The site on this DinB superfamily protein from Planococcaceae poses a problem of mixed chemistry. Acidic and basic side chains lie among histidines, tryptophans and stretches of loop, so a binder must match charges of both signs while covering nonpolar surface and satisfying backbone hydrogen bonds. All structures and binding outcomes discussed here are computed predictions, not measurements.

Target sequence: MEKMQLIDGLNDYEVFLASLNTSVRTEAEANTPIAEGKWSIAQIIMHLAEWDRFMREERLPQMEQGGEVERLPDVDAFNEAAVKPVASMKFQEVLAHAQKQRALLVREIEGMSDARWHSRFRIGQREMDPAAYFAGILEHDAHHRQQIEDFLA

Starting minibinder, 73 residues: GGQYGRPLNDADLKEVRKILAQVKKPKYKALLQEAIKTRKGEPAREVFSDLKKEDPELFKKFNEDYPLQEQIS

Folding the sequences together gives this model.
């Protein structure tokens, strides 16, 4: 995937986030689990926002250094911590945070040189570059976007 | 929970198959086979969640060798 194609897709998700200002009408709707035992819209949005922040603050600098990159020791614990603040936030605050984190991530990727964008590193047994690391991010956005759209339909 | 990860791509499936070759319990084999068949991450995440409680050392080994959880969160 070309870097500009990735950036276009990342920005498309931000446009979707902006649309939620009108399509999610109440705090109750934002905080209702989409199905029994599942996250609410607010939690899904916060989950993606905290991954955007982690990628910009931790993963991109680690990739720039190259070599062996540190793994998350417990992804489930990361996700639990990511969504926990939602209980004390208004939906508008969750959206603002998510839009900010997405915009900052896009700005960071836009500023990367081609050399940095293809700089190799290793996580466990996977050797990759930032281009390969981000190859699944648009599918991840689309998956969660579909969950939200299905719930609101 | 992170119950809604993206579909498994080919690189993810390669790692799931390597994990499948190393687990012994029938329930883990069945869950990993389901993940491969459906390309869904949720059955694979269930294996990791269960190992974290039942066999923390094996959980740590798989998490160190295969960054699958980060990729399917």
């Amino acid at each position: 995937m070309e870097k500009m194609q990735l950036i276009d897709g990342l920005n498309d998700y931000e446009v979707f986030l902006a649309s939620l200002n009108t399509s999610v009408r109440t705090e109750a709707e934002a905080n209702t689990p989409i199905a029994e035992g599942k996250w609410s819209i607010a939690q899904i949005i916060m989950h993606l926002a905290e991954w955007d922040r982690f990628m910009r603050e931790e993963r991109l600098p680690q990739m720039e250094q190259g070599g062996e990159v540190e793994r998350l020791p417990d992804v489930d614990a990361f996700n639990e911590a990511a969504v926990k603040p939602v209980a004390s936030m208004k939906f508008q605050e969750v959206l603002a945070h998510a839009q900010k984190q997405r915009a900052l991530l896009v700005r960071e990727i836009e500023g990367m040189s081609d050399a940095r964008w293809h700089s190799r590193f290793r996580i466990g047994q996977r050797e990759m570059d930032p281009a390969a690391y981000f190859a699944g991010i648009l599918e991840h956005d689309a998956h969660h976007r579909q969950q939200i759209e299905d719930f609101l339909a | 929970g992170g119950q809604y990860g993206r579909p498994l791509n080919d690189a993810d499936l390669k790692e799931v198959r390597k994990i499948l070759a190393q687990v012994k319990k029938p329930k883990y084999k069945a869950l990993l086979q389901e993940a491969i068949k459906t390309r869904k991450g949720e059955p694979a995440r269930e294996v990791f969640s269960d190992l974290k409680k039942e066999d923390p050392e094996l959980f740590k080994k798989f998490n160190e060798d295969y960054p699958l959880q980060e990729q399917i969160s």

In the starting model, binder Asp12 and Glu15 form salt bridges with target Arg126, while binder Arg45 and Lys52 pair with target Asp76 and Asp74, respectively. Both ends of the binder chain also meet the target. Each step makes substitutions in the current lead, the best binder so far.

## Step 1: positions 15 and 65

The variant p.Glu15Gln/p.Asp65Leu scores below the starting design. Glutamine removes the charge that helix 1 offers target Arg126 at position 15, and leucine replaces a helix 4 residue whose backbone bonds to that of target Gln125. Either could be responsible, and the variant cannot be placed reliably on the target.

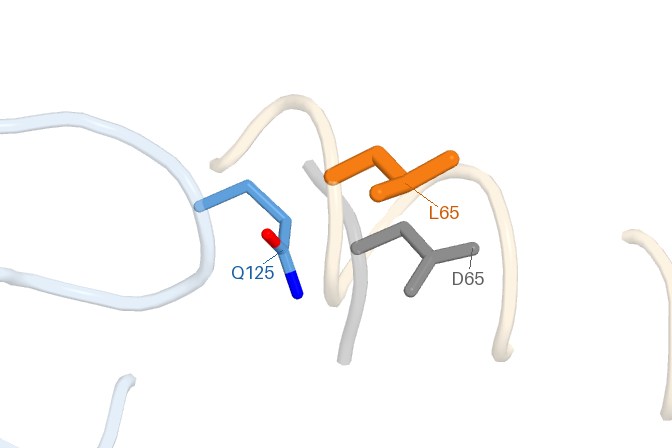
The site of p.Asp65Leu with target Gln125, with the old side chain gray, the new one orange and the target blue, as in all close-ups. Dashes in these pictures mark polar contacts in a single prediction; the text counts only contacts that most of the models share.

## Step 2: position 66

Predicted affinity decreases with p.Tyr66Phe. The loop tyrosine rests against target Gln125, and phenylalanine keeps its ring but lacks its hydroxyl. That polar group may matter, although no dependable complex emerges to show how.

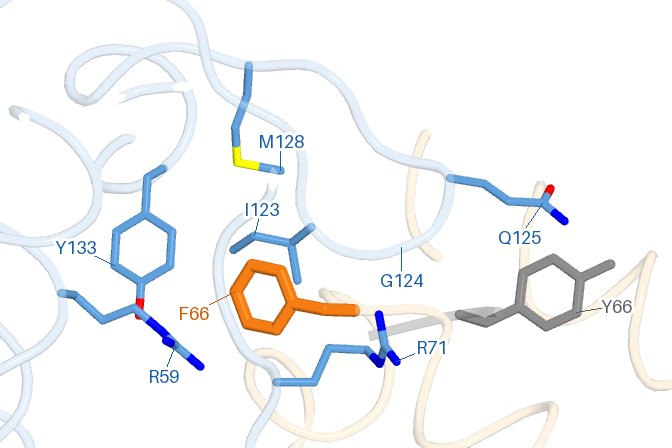
The p.Tyr66Phe variant laid onto the earlier design's pose, with target Arg59, Arg71, Gln125 and Tyr133.

## Step 3: positions 64 and 73

With p.Glu64Lys/p.Ser73Thr, the modelled interaction gets stronger, and this becomes the current lead. The terminal threonine keeps serine's contacts with target Trp51 and His140, adding packing against Val75 and a hydrogen bond to Asn79. In helix 4, position 64 loses its backbone bond to target Arg71, which now pairs with binder Glu70. Removing a competing acid may free that arginine, but neither substitution is tested alone.

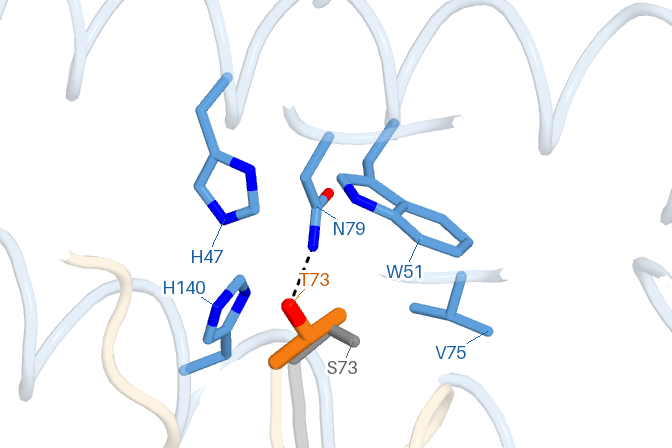
The site of p.Ser73Thr among target His47, Trp51, Val75, Asn79 and His140.

## Step 4: position 69

By the model, p.Gln69Tyr is much less likely to bind than the current lead. The helix 5 glutamine lies against target Val75. A rigid ring may be hard to accommodate in this sequence, but the predicted arrangement is too uncertain to tell.

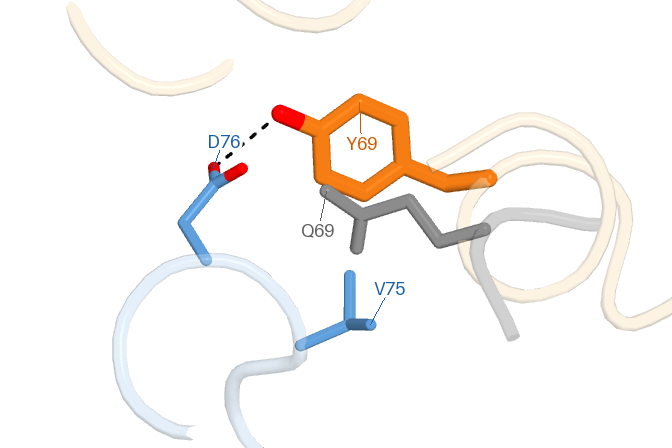
The site of p.Gln69Tyr with target Val75 and Asp76.

## Step 5: positions 65 and 69

The pair p.Asp65Glu/p.Gln69Tyr scores above the current lead and replaces it. Tyr69 retains glutamine's contact with target Val75, and also packs against and hydrogen-bonds to target Asp76. Only Glu65 distinguishes this variant from the preceding one, so the tyrosine's effect depends on its context. The contacts do not explain why, since both acids at position 65 engage target Gln125 alike.

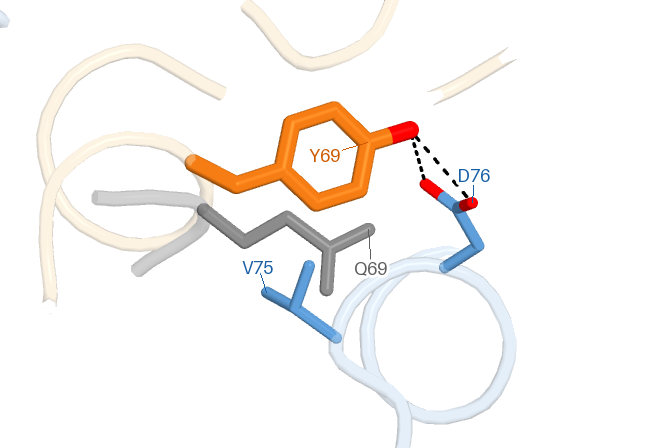
The site of p.Gln69Tyr in the double variant, with target Val75 and Asp76.

## Step 6: position 73

Predicted affinity increases with the reversion p.Thr73Ser, which is carried forward. By this stage the threonine only grazes the target, whereas serine sits against target Val75 and bonds through its backbone to Asn79. Binder Arg45 also gains a salt bridge with target Asp76. The smaller residue may fit better once Glu65 and Tyr69 are present.

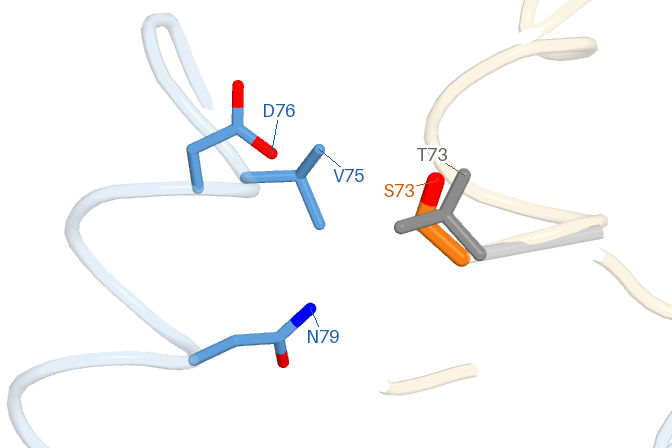
The site of p.Thr73Ser with target Val75, Asp76 and Asn79.

## Step 7: position 52

The modelled interaction gets far weaker with p.Lys52Tyr. From helix 3, lysine forms salt bridges with target Asp74 and Asp76, while tyrosine offers only a hydrogen bond to Asp74. A neutral hydroxyl is probably a poor substitute for positive charge beside these carboxylates.

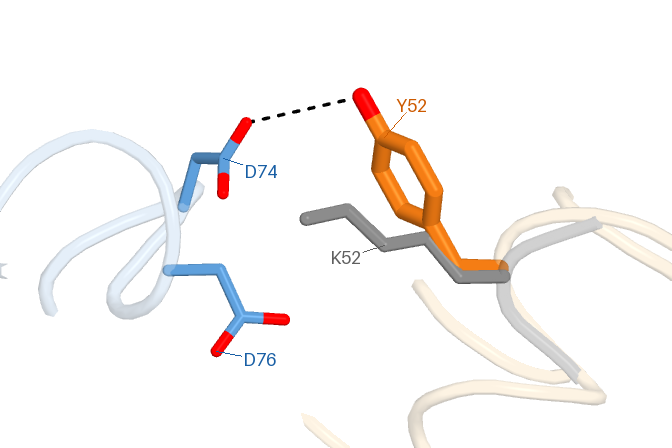
The site of p.Lys52Tyr with target Asp74 and Asp76.

## Step 8: positions 15 and 64

Predicted affinity is essentially unchanged by p.Glu15Asp/p.Lys64Met, so the current lead stays. The shorter acid preserves the salt bridge to target Arg126. Methionine lies against target Arg71 and bonds to it through the backbone, where lysine hardly reaches it, yet the pair brings no net benefit.

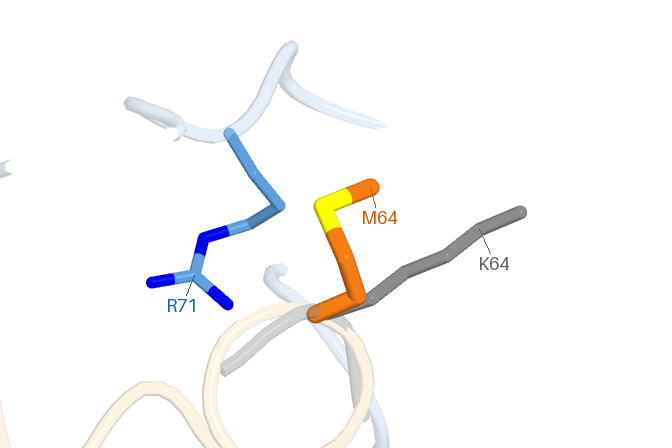
The site of p.Lys64Met with target Arg71.

## Step 9: positions 64 and 69

The variant p.Lys64Arg/p.Tyr69Leu scores far below the current lead. Arg64 gains a backbone bond to target Arg71, and Leu69 keeps contact with target Val75 but loses tyrosine's packing and hydrogen bond with Asp76. Binder Lys52 also lets go of that aspartate. These losses are a plausible cause, although arginine may contribute.

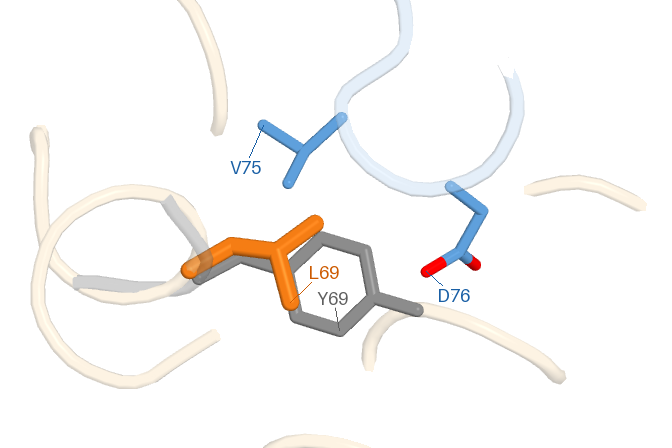
The site of p.Tyr69Leu with target Val75 and Asp76.

## Step 10: positions 3 and 64

With p.Gln3Phe/p.Lys64Glu, the design is much less likely to bind, by the model. Gln3, in the N-terminal loop, rests on target Lys38 and Trp39 and bonds to the former through its backbone. Phenylalanine may disturb this fit, or restoring the acid near target Arg71 may be costly. Without a trustworthy structure, the cause stays open.

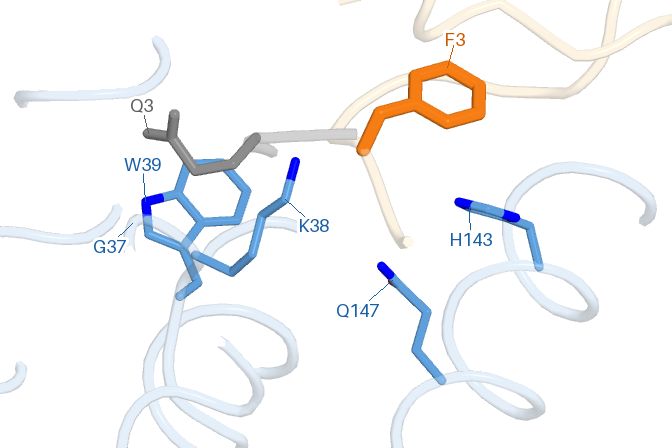
The site of p.Gln3Phe with target Gly37, Lys38, Trp39, His143 and Gln147.

## Step 11: positions 1 and 63

Predicted affinity decreases sharply with p.Gly1Met/p.Asn63Val. The Asn63 amide in helix 4 hydrogen-bonds to the backbone of target Leu72 and Pro73; valine can lean on the proline but cannot replace those bonds. Met1 loses glycine's backbone bond to target His140 and finds no lasting partner. Both losses could count.

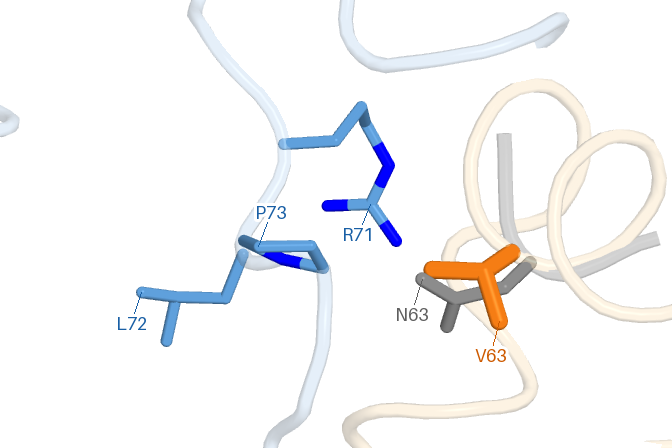
The site of p.Asn63Val with target Arg71, Leu72 and Pro73.

## Step 12: positions 4 and 71

The variant p.Tyr4Glu/p.Gln71Met scores about level with the current lead and is not retained. In the N-terminal loop, Glu4 trades tyrosine's contacts with target Ile34 and His143 for a salt bridge to Lys38. In helix 5, Met71 settles against target Ile123, Met128 and Tyr133, where glutamine makes little contact. Gains and losses may cancel.

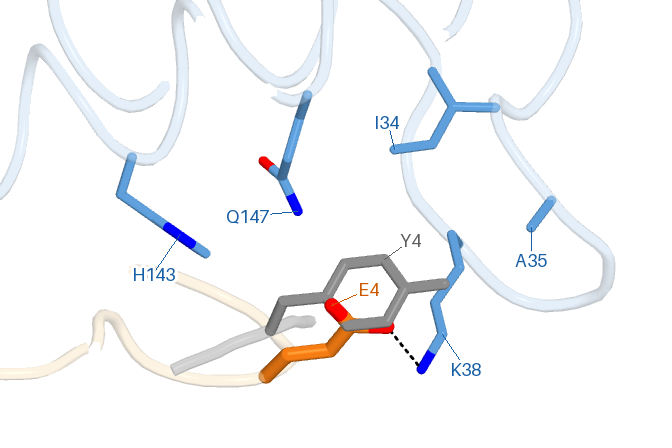
The site of p.Tyr4Glu with target Ile34, Ala35, Lys38, His143 and Gln147.

## Step 13: positions 1 and 73

Changing both termini through p.Gly1Gln/p.Ser73Val makes the modelled interaction much weaker. Position 1 leaves target His140 for Lys38 and Trp39. Binder Val73 still meets target Val75, but its backbone bond moves from target Asn79 to His140. Larger residues may displace the chain ends, though their separate effects are unknown.

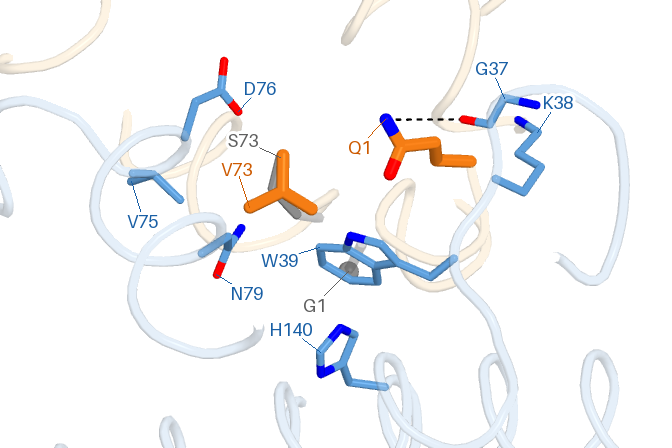
The sites of p.Gly1Gln/p.Ser73Val with target Lys38, Trp39, Val75, Asn79 and His140.

## Step 14: positions 12 and 68

The model makes p.Asp12Phe/p.Leu68Ala far less likely to bind. Phenylalanine removes a helix 1 salt bridge to target Arg126, while alanine shortens a helix 5 leucine that only brushes the same arginine. Lost charge pairing is a reasonable suspect, but no reliable complex is obtained, and the leucine could support the binder's fold.

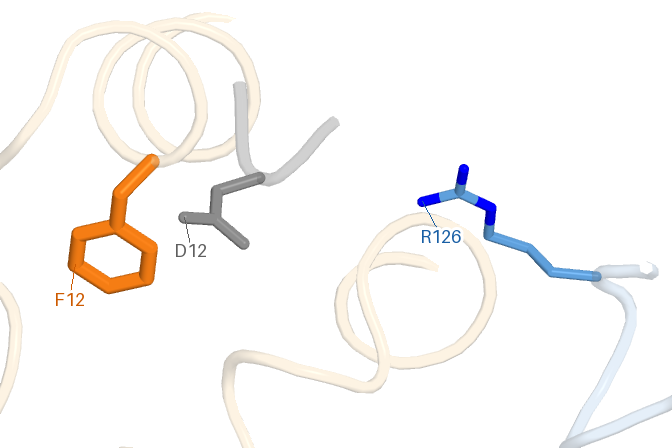
The site of p.Asp12Phe with target Arg126.

## Step 15: positions 70 and 73

With p.Glu70Tyr/p.Ser73Val, predicted affinity decreases greatly. Glu70 in helix 5 lies against target Trp51 and pairs with Arg59 and Arg71; tyrosine instead meets target Val75 and Asp76. Binder Val73 scarcely touches the target. Abandoning the arginines probably hurts, although valine also appears in the low-scoring variant of step 13.

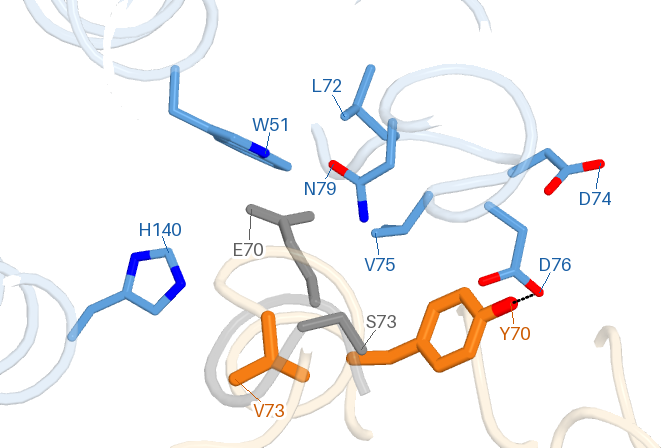
The sites of p.Glu70Tyr/p.Ser73Val with target Trp51, Val75, Asp76, Asn79 and His140.

## Step 16: positions 63 and 68

The pair p.Asn63Thr/p.Leu68Val scores far below the current lead. Threonine, though polar, loses asparagine's bonds to target Arg71, Leu72 and Pro73, perhaps for lack of reach. Binder Lys52 and Tyr69 also release target Asp76. Position 68 stays marginal to the interface, which suggests, without proving, that position 63 matters more.

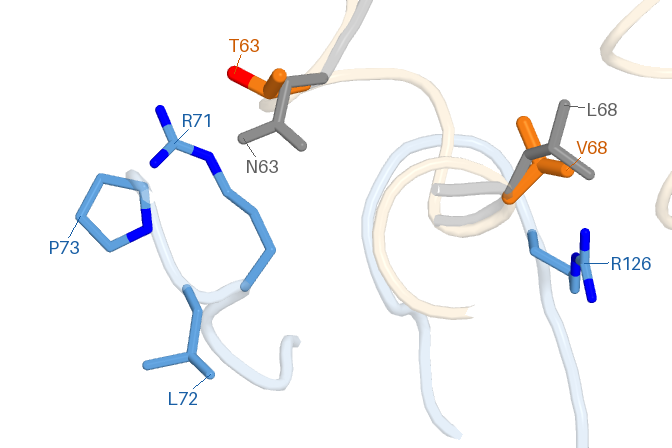
The sites of p.Asn63Thr/p.Leu68Val with target Arg71, Leu72, Pro73 and Arg126.

## What the predictions favor

The best design overall comes from step 6: GGQYGRPLNDADLKEVRKILAQVKKPKYKALLQEAIKTRKGEPAREVFSDLKKEDPELFKKFNKEYPLYEQIS

It carries p.Glu64Lys/p.Asp65Glu/p.Gln69Tyr, scores far above the start and has a confidently predicted interface.

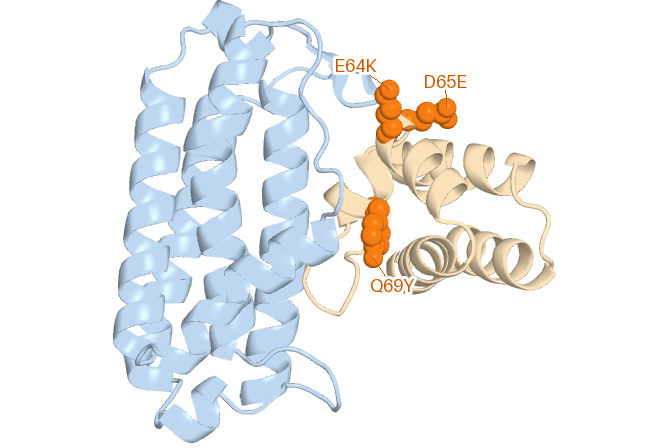
The final complex, with the target pale blue, the binder pale orange and side chains differing from the start as orange spheres.

The predictions favor charge matched patch by patch: acids at binder positions 12 and 15 for target Arg126, binder Glu70 for target Arg59 and Arg71, and binder Arg45 and Lys52 for the acidic patch of target Asp74 and Asp76. They also favor the amide of binder Asn63 against the target's loop backbone, and binder Tyr69 against target Val75 and Asp76, provided binder Glu65 accompanies it.

Small residues, Gly1 and Ser73, appear to suit the binder's ends, and its N-terminal loop covers target Lys38, Trp39 and His143. Binder position 64 seems to accept lysine or methionine, and position 15 either acid. The models argue against replacing the charges at positions 12, 52 and 70 with aromatic rings, or placing β-branched residues at 63 and 73, although much of that evidence comes from paired substitutions.